A three-helix minibinder against calmodulin

Methionine is the signature residue of the binding surface of calmodulin, the eukaryotic calcium sensor. Its flexible, nonpolar side chain can mold itself around many shapes, and at this site it lay among aromatic rings and leucines, bordered by glutamates. All structures and changes in binding described here were predicted by computation, and none was measured.

Calmodulin, the target: MADQLTEEQIAEFKEAFSLFDKDGDGSITTKELGTVMRSLGQNPTEAELQDMINEVDADGNGTIDFPEFLNLMARKMKDTDSEEELKEAFKVFDKDQNGYISAADWRHVMTNLGEKLTDEEVDEMIREADVDGDGQVNYEEFVKMMMAK

The starting binder, of 91 residues: MIRIFVRVLIAVIRHQFRQLQEAARGADELTRKRLGFAIRQYDRTVAQFRRSEDSDGSDEEKDEVADRIFDKLLRIIRRIPHLQELVAEQQ

Structure prediction before any mutation:
């Protein structure tokens, strides 16, 4: 699994790597590894970064070429939970900061953000997410439902 | 529901990027390039979803694409906190 990257993933990794390959020589510094990874949605700790650097830079030359970076990403990349980021993003729906999203909130915000939902689509979301039957959606529970898809 | 979930995620990420772009006015070139990279990946992902929705594919085929798009959008939203921090360092 760690060695099966799609062509699309490889292209994305190359683009991110290239942001830091200032000389165009196909390498980045080990100091830049963490920043490249964060540009790709990874959030390694300093200890994790040091372990990765030790693994890929055994010769101690302070640089990482793209094949080494690609191999590292294939083995170390984590699909970490995005739940907290999504909850924070959902505050745009909750103008009163009460933790609930009404049908009117859904329509208003989605229209303003350019993703207008039909009345049927809004009703479907509320029906699936309104476990209490009160016509409002607890957005933290909605986020959990999205993550469980 | 998965295609509706994708549209919701598209909207909330669009909101986040609009706020980041406003906050990044006057940021240095590297910061703008990193934000631009994230926005380009988001735009490409949205375009993939739109092409699928406009296609002649079955509902099952469209749901399969939407499932992959949803995962891509989740990876994009994980970048938001670091971009927010990067932009805040310019203040």
């Amino acid at each position: 699994m760690a060695d099966q990257l799609t062509e699309e993933q490889i292209a994305e990794f190359k683009e991110a790597f290239s942001l830091f390959d200032k000389d165009g020589d196909g390498s980045i510094t080990t100091k830049e590894l963490g920043t490249v990874m964060r540009s790709l949605g990874q959030n390694p700790t300093e200890a994790e970064l040091q372990d990765m650097i030790n693994e890929v830079d055994a010769d101690g030359n302070g640089t990482i070429d793209f094949p080494e970076f690609l191999n590292l990403m294939a083995r170390k990349m984590k699909d970490t939970d995005s739940e907290e980021e999504l909850k924070e993003a959902f505050k745009v729906f909750d103008k009163d900061q009460n933790g609930y999203i009404s049908a009117a909130d859904w329509r208003h915000v989605m229209t303003n953000l350019g993703e207008k939902l039909t009345d049927e689509e809004v009703d479907e979301m509320i029906r699936e997410a309104d476990v209490d039957g009160d016509g409002q959606v607890n957005y933290e529970e909605f986020v959990k439902m999205m993550m469980a898809k | 529901m998965i295609r509706i979930f994708v549209r919701v995620l598209i909207a909330v990420i669009r909101h986040q990027f609009r706020q980041l772009q406003e906050a990044a006015r006057g940021a240095d070139e590297l910061t703008r390039k990193r934000l631009g990279f994230a926005i380009r990946q988001y735009d490409r992902t949205v375009a993939q979803f739109r092409r699928s929705e406009d296609s002649d594919g079955s509902d099952e085929e469209k749901d399969e694409v939407a499932d992959r798009i949803f995962d891509k959008l989740l990876r994009i939203i994980r970048r938001i906190p670091h971009l927010q921090e990067l932009v805040a360092e310019q203040q």

The binder's first helix lay against the target's C-terminal lobe, its second against the N-terminal lobe, and its third reached both. Each candidate was made from the best design so far, called the working design, and compared with it. All replacements were in the binder.

The first candidate carried Q16V, at a first-helix glutamine that only grazed the target's A89. As I read the prediction, it was a non-event for binding, and it was not kept. Valine grazed the same alanine, so trading a polar side chain for a small nonpolar one apparently added little.

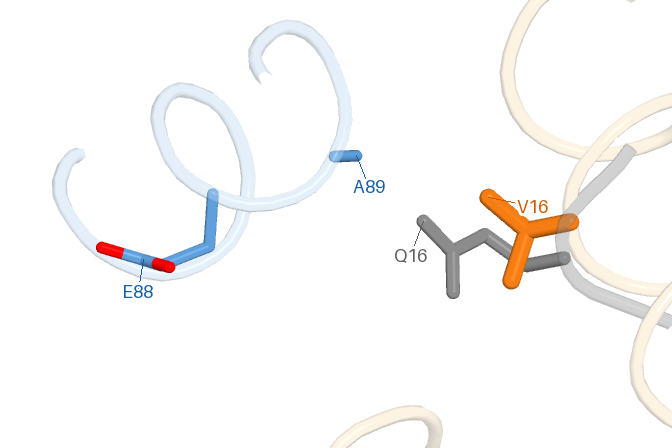
Q16V beside the target's E88 and A89, with the old side chain in gray, the new one in orange and target residues in blue. Throughout, dashed lines are the polar contacts of just the one model drawn; the discussion ignores those that don't recur across predictions.

The next paired Q16H with I77R, replacing that glutamine and a third-helix isoleucine that lay against the target's E85 and L86. The predicted effect was unfavorable, and both were dropped. Histidine brushed the target's A89 and V92, while arginine hydrogen-bonded to the backbone of E85 and rested on A89. Exchanging a nonpolar contact with L86 for a charged side chain may have been costly, though neither replacement was tested alone.

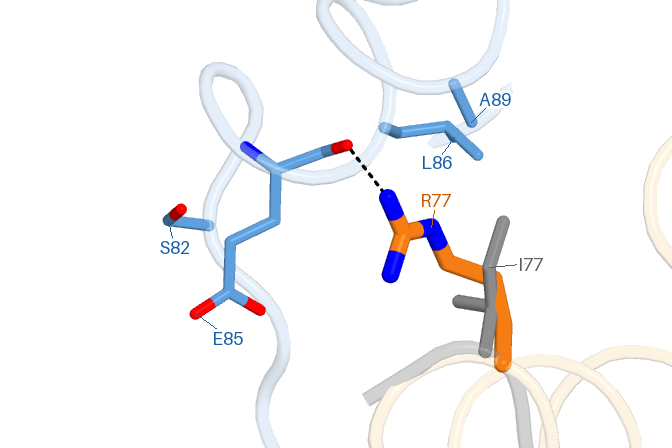
I77R with the target's S82, E85, L86 and A89.

I10A shortened a first-helix residue that leaned on the target's E115. Predicted affinity stayed about level, and the working design stood. Alanine made no lasting contact, which suggested that a hydrocarbon resting on this glutamate had contributed little.

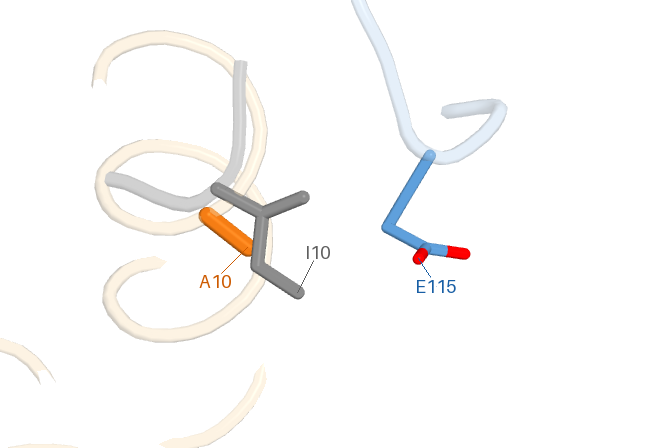
I10A beside the target's E115.

Q16H was then combined with R79M. Whereas Q16 hardly met the target, R79 in the third helix formed a salt bridge with the target's E12, hydrogen-bonded to the backbone of S39, and lay against S39 and L40. The pair improved predicted binding and entered the working design. Histidine now hydrogen-bonded to the backbone of the target's A89 and fitted against A89 and V92, while methionine kept only the L40 contact. A snugger histidine and an uncharged neighbor for that leucine may have outweighed the lost polar bonds, but their shares could not be separated.

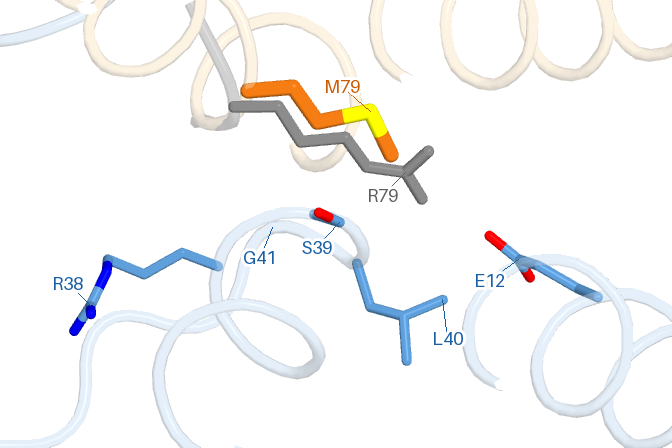
R79M with the target's E12, S39 and L40.

L9R and R18I both altered the first helix, where L9 rested on the target's L86 and M146, and R18 skimmed N112 and L113. When they were modeled, the complex was destabilized, and neither was kept. The new arginine scarcely reached the target's L86 and M147, and isoleucine only brushed L113. A plausible cause was the charge placed where leucine had matched a nonpolar surface.

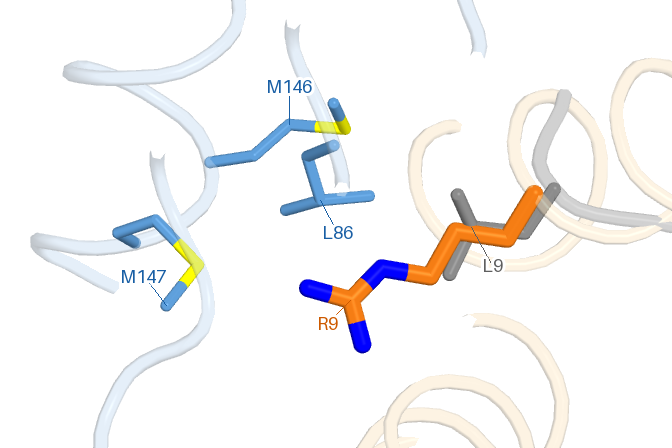
L9R with the target's L86, M146 and M147.

Another candidate combined F5Q, V8L and F37M. In the first helix, F5 lay on the target's F142, M145 and M146, and V8 on F90, W106, M110 and M125; in the second, F37 covered E12, E15, A16, L19 and L40. To my eye, the prediction amounted to a draw, and the set was left behind. Glutamine held only the target's M146, leucine added F142, and methionine traded E12 and L40 for S39. The larger residue at position 8 may have compensated for the smaller one at position 5.

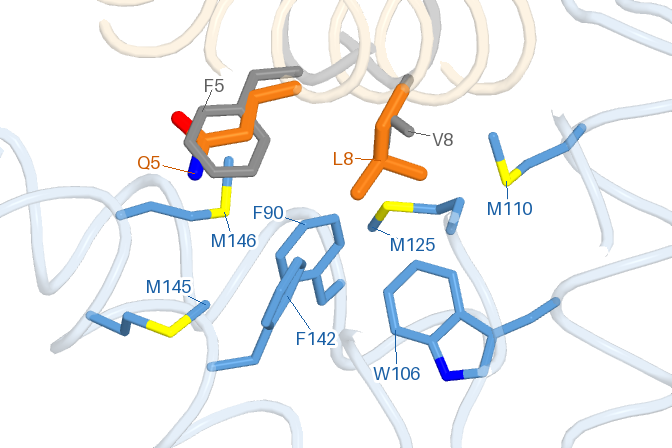
V8L and F5Q among the target's F90, W106, M110, M125, F142, M145 and M146.

P81L replaced a third-helix proline that made only glancing contact with the target's E85. The computed effect was favorable, and the replacement was carried forward. Leucine settled against the target's E85 and E88, and the binder's L74 gained contact with L86. Glutamate has a short hydrocarbon stem on which leucine can rest, and removing proline may also have steadied the helix.

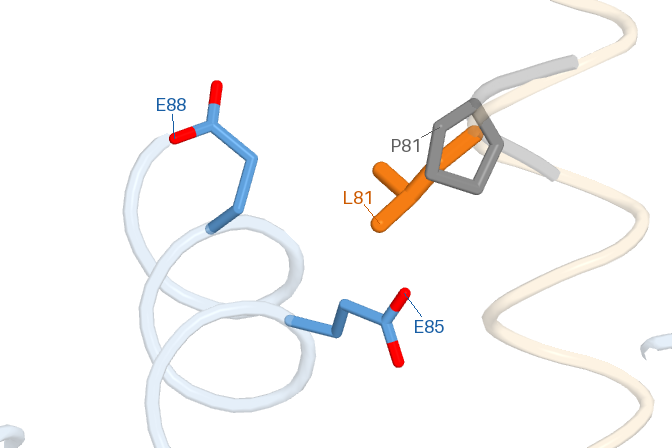
P81L beside the target's E85 and E88.

V8L returned with A11R and R34H. V8 touched the target's F90, M110, M125 and F142, and A11 sat against M110 and L113, while R34 in the second helix lay on F20 and hydrogen-bonded to S39. Predicted affinity fell far below that of the working design, and all three were discarded. Leucine gained the target's W106 but lost both methionines, and histidine retained only a contact with S39. Arginine bonded to the backbone of M110 and reached E115, but left L113. Since V8L had appeared in a tolerated set, a long, charged residue in alanine's small nonpolar space was the leading suspect.

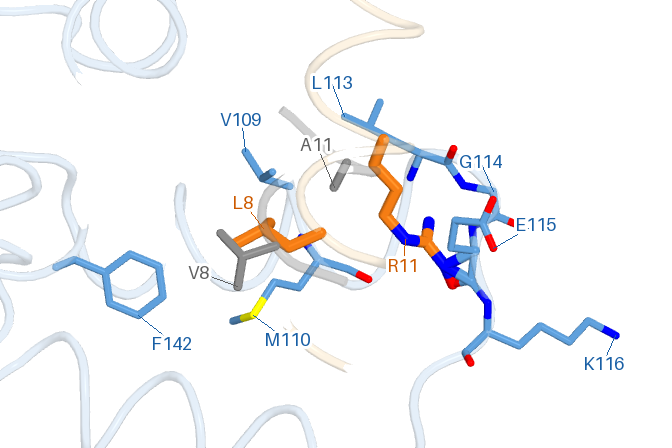
V8L and A11R with the target's M110, L113, E115 and F142.

V12P and H82F changed a first-helix valine nestled against the target's A89, F90 and F93, and a third-helix histidine lying on R38. Together they greatly weakened predicted binding and were not adopted. Proline lost the target's F93, whereas phenylalanine spread across T35, R38 and S39. Proline lacks the backbone hydrogen that a helix needs, so distortion of the first helix probably outweighed anything the ring offered.

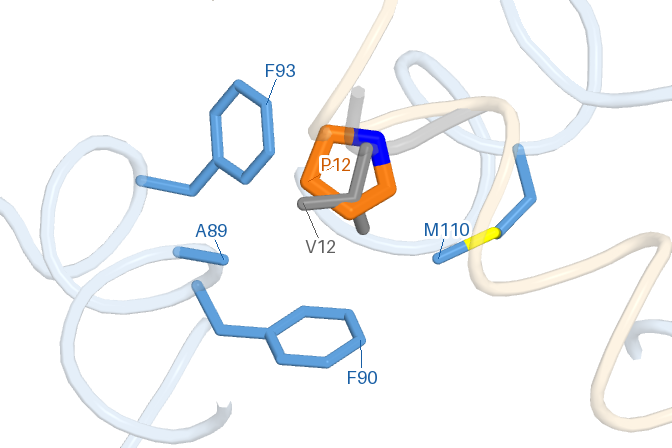
V12P with the target's A89, F90 and F93.

R44W replaced a second-helix arginine that formed a salt bridge with the target's E15. In the model, the complex was essentially unaffected, and the working design remained. Tryptophan lay on the target's E8 instead. Either the bridge was worth little or the new contact made up for it.

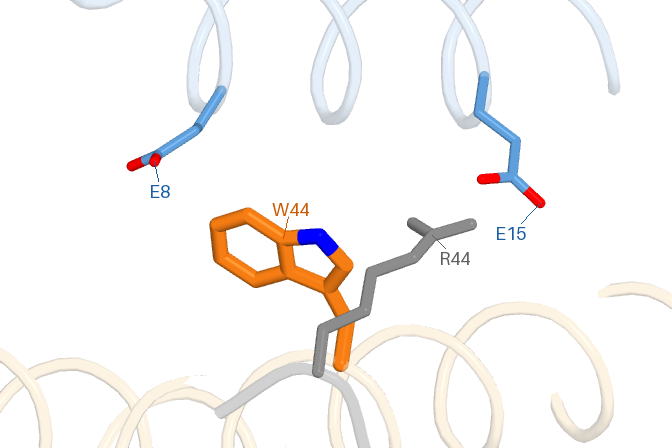
R44W with the target's E8 and E15.

K33E, R34I and H82F came next. In the second helix, K33 grazed the target's L19, and R34 touched F20 and bonded to S39; H82 still lay on R38. I read the prediction as a gain for binding, and all three joined the working design. Glutamate still only grazed the target's L19, isoleucine rested on F20 and S39, and phenylalanine again covered T35, R38 and S39. The binder's own E85 also formed a salt bridge with the target's R38. Broader nonpolar contact with this lobe was a likely reason, although no single replacement could be credited.

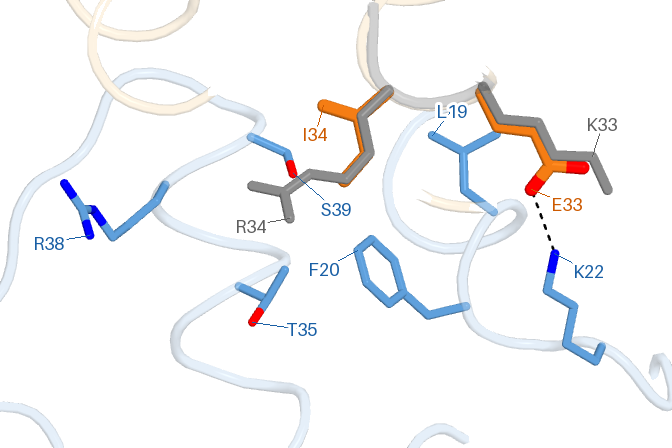
R34I and K33E with the target's L19, F20 and S39.

F5Y, V8P and H16P all fell in the first helix. F5 lay on the target's F142, M145 and M146, V8 on F90, M110, M125 and F142, and H16 on A89 and V92, with a hydrogen bond to the A89 backbone. The predicted effect was strongly unfavorable, and none was retained. Tyrosine found a hydrogen bond to the target's E128, but P8 lost F90 and F142, and P16 lost A89 along with its bond. Two prolines probably disrupted the helix, obscuring any effect of the tyrosine.

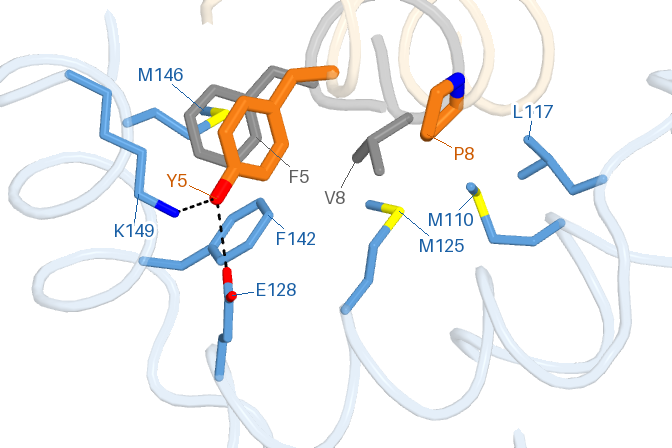
F5Y and V8P with the target's M110, M125, E128, F142 and M146.

F5V and I34L replaced the same phenylalanine, on the target's F142, M145 and M146, and the isoleucine on F20 and S39. Computed affinity diminished, so the working design was unchanged. Leucine preserved both contacts, but valine held only the target's M146. The space vacated by the ring seemed the likelier cause. F5Q had shed the same contacts without a net penalty, but with a larger residue at position 8 that was absent here.

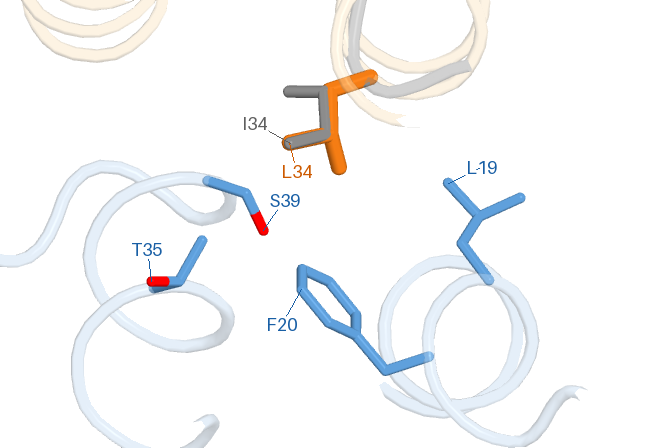
I34L with the target's L19, F20, T35 and S39.

L9H, R44E and L81D altered one residue in each helix: L9 on the target's M146, R44 bridging to E15, and L81 on E85 and E88. The set weakened predicted binding and was dropped. Histidine touched the target's L86 and M146, glutamate found no stable partner, and aspartate brought its negative charge close to the target's E85. As the E15 bridge had been lost before without net harm, repulsion from the acidic surface was a reasonable explanation, perhaps with a cost for added polarity at position 9.

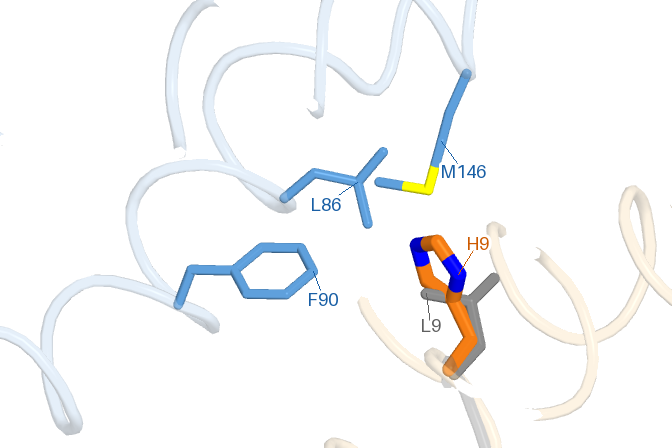
L9H with the target's L86, F90 and M146.

R7H replaced a first-helix arginine stretched along the target's E115 and L117. When it was modeled, the stability of the complex hardly changed, and it was not taken up. Histidine kept both contacts and added the target's M125. The arginine made no salt bridge in this working design, which may explain why its charge was dispensable.

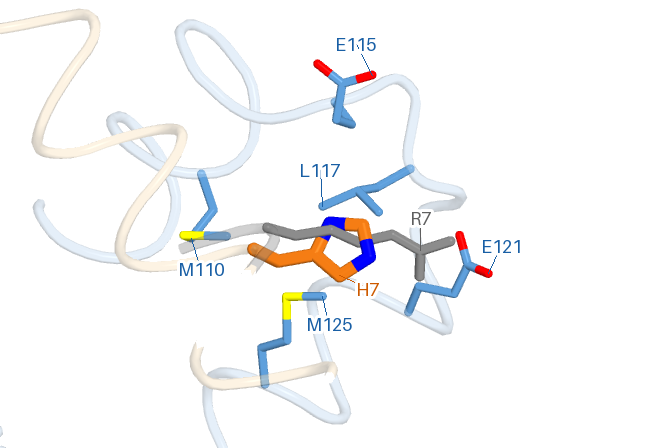
R7H with the target's E115, L117 and M125.

L30M, R50Q and F82I were tried together. In the second helix, L30 touched the target's F20 and R50 formed a salt bridge with E115, while F82 covered T35, R38 and S39. As I see it, the prediction was a large loss for binding, and the set was rejected. Methionine moved from the target's F20 to T35, glutamine hardly reached E115, and isoleucine kept R38 but shifted toward G41 and N43. Three established interactions were disturbed at once, and any of them could have mattered.

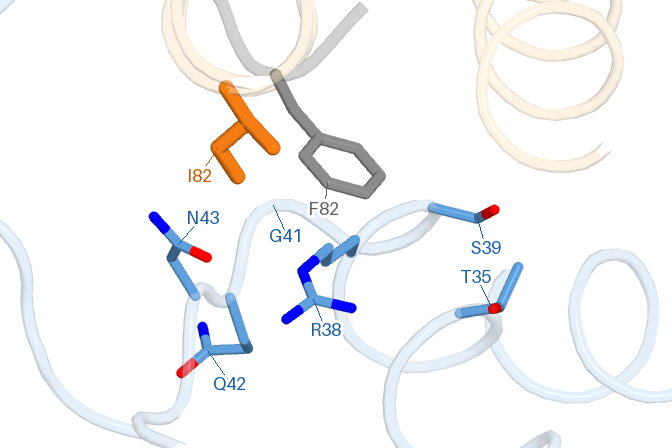
F82I with the target's T35, R38, S39, G41 and N43.

The best design overall carried Q16H, K33E, R34I, R79M, P81L and H82F. It was predicted to bind far better than the starting binder, with a confidently modeled interface.

Its sequence: MIRIFVRVLIAVIRHHFRQLQEAARGADELTREILGFAIRQYDRTVAQFRRSEDSDGSDEEKDEVADRIFDKLLRIIRMILFLQELVAEQQ

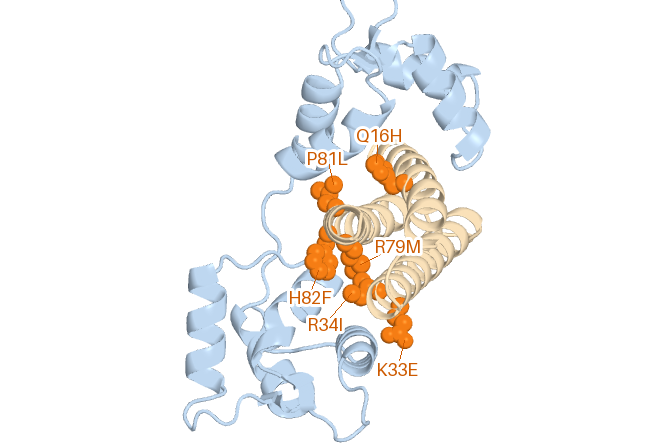
The whole final complex, with the target in pale blue, the binder in pale orange and side chains that differ from the start as orange spheres.

Against calmodulin, the predictions favored an unbroken first helix presenting a nonpolar face to the methionines and aromatic rings of the C-terminal lobe. That face consisted of the binder's F5, V8, L9, a small A11 and V12, with H16 adding a backbone hydrogen bond beside it. On the N-terminal lobe, they favored nonpolar residues at binder positions 30, 34, 37 and 79 against the target's L19, F20 and L40, and an aromatic ring at 82 across T35, R38 and S39. Most of these preferences rested on grouped replacements, whereas leucine at 81 was favored on its own.

The binder's R14, R40, R50 and R78 paired with target glutamates, while positions 7, 10 and 44 each tolerated a replacement. The predictions argued against proline within the first helix, arginine at nonpolar positions 9, 11 and 77, shrinking position 5 without filling the space, and acidic side chains facing the target's glutamates.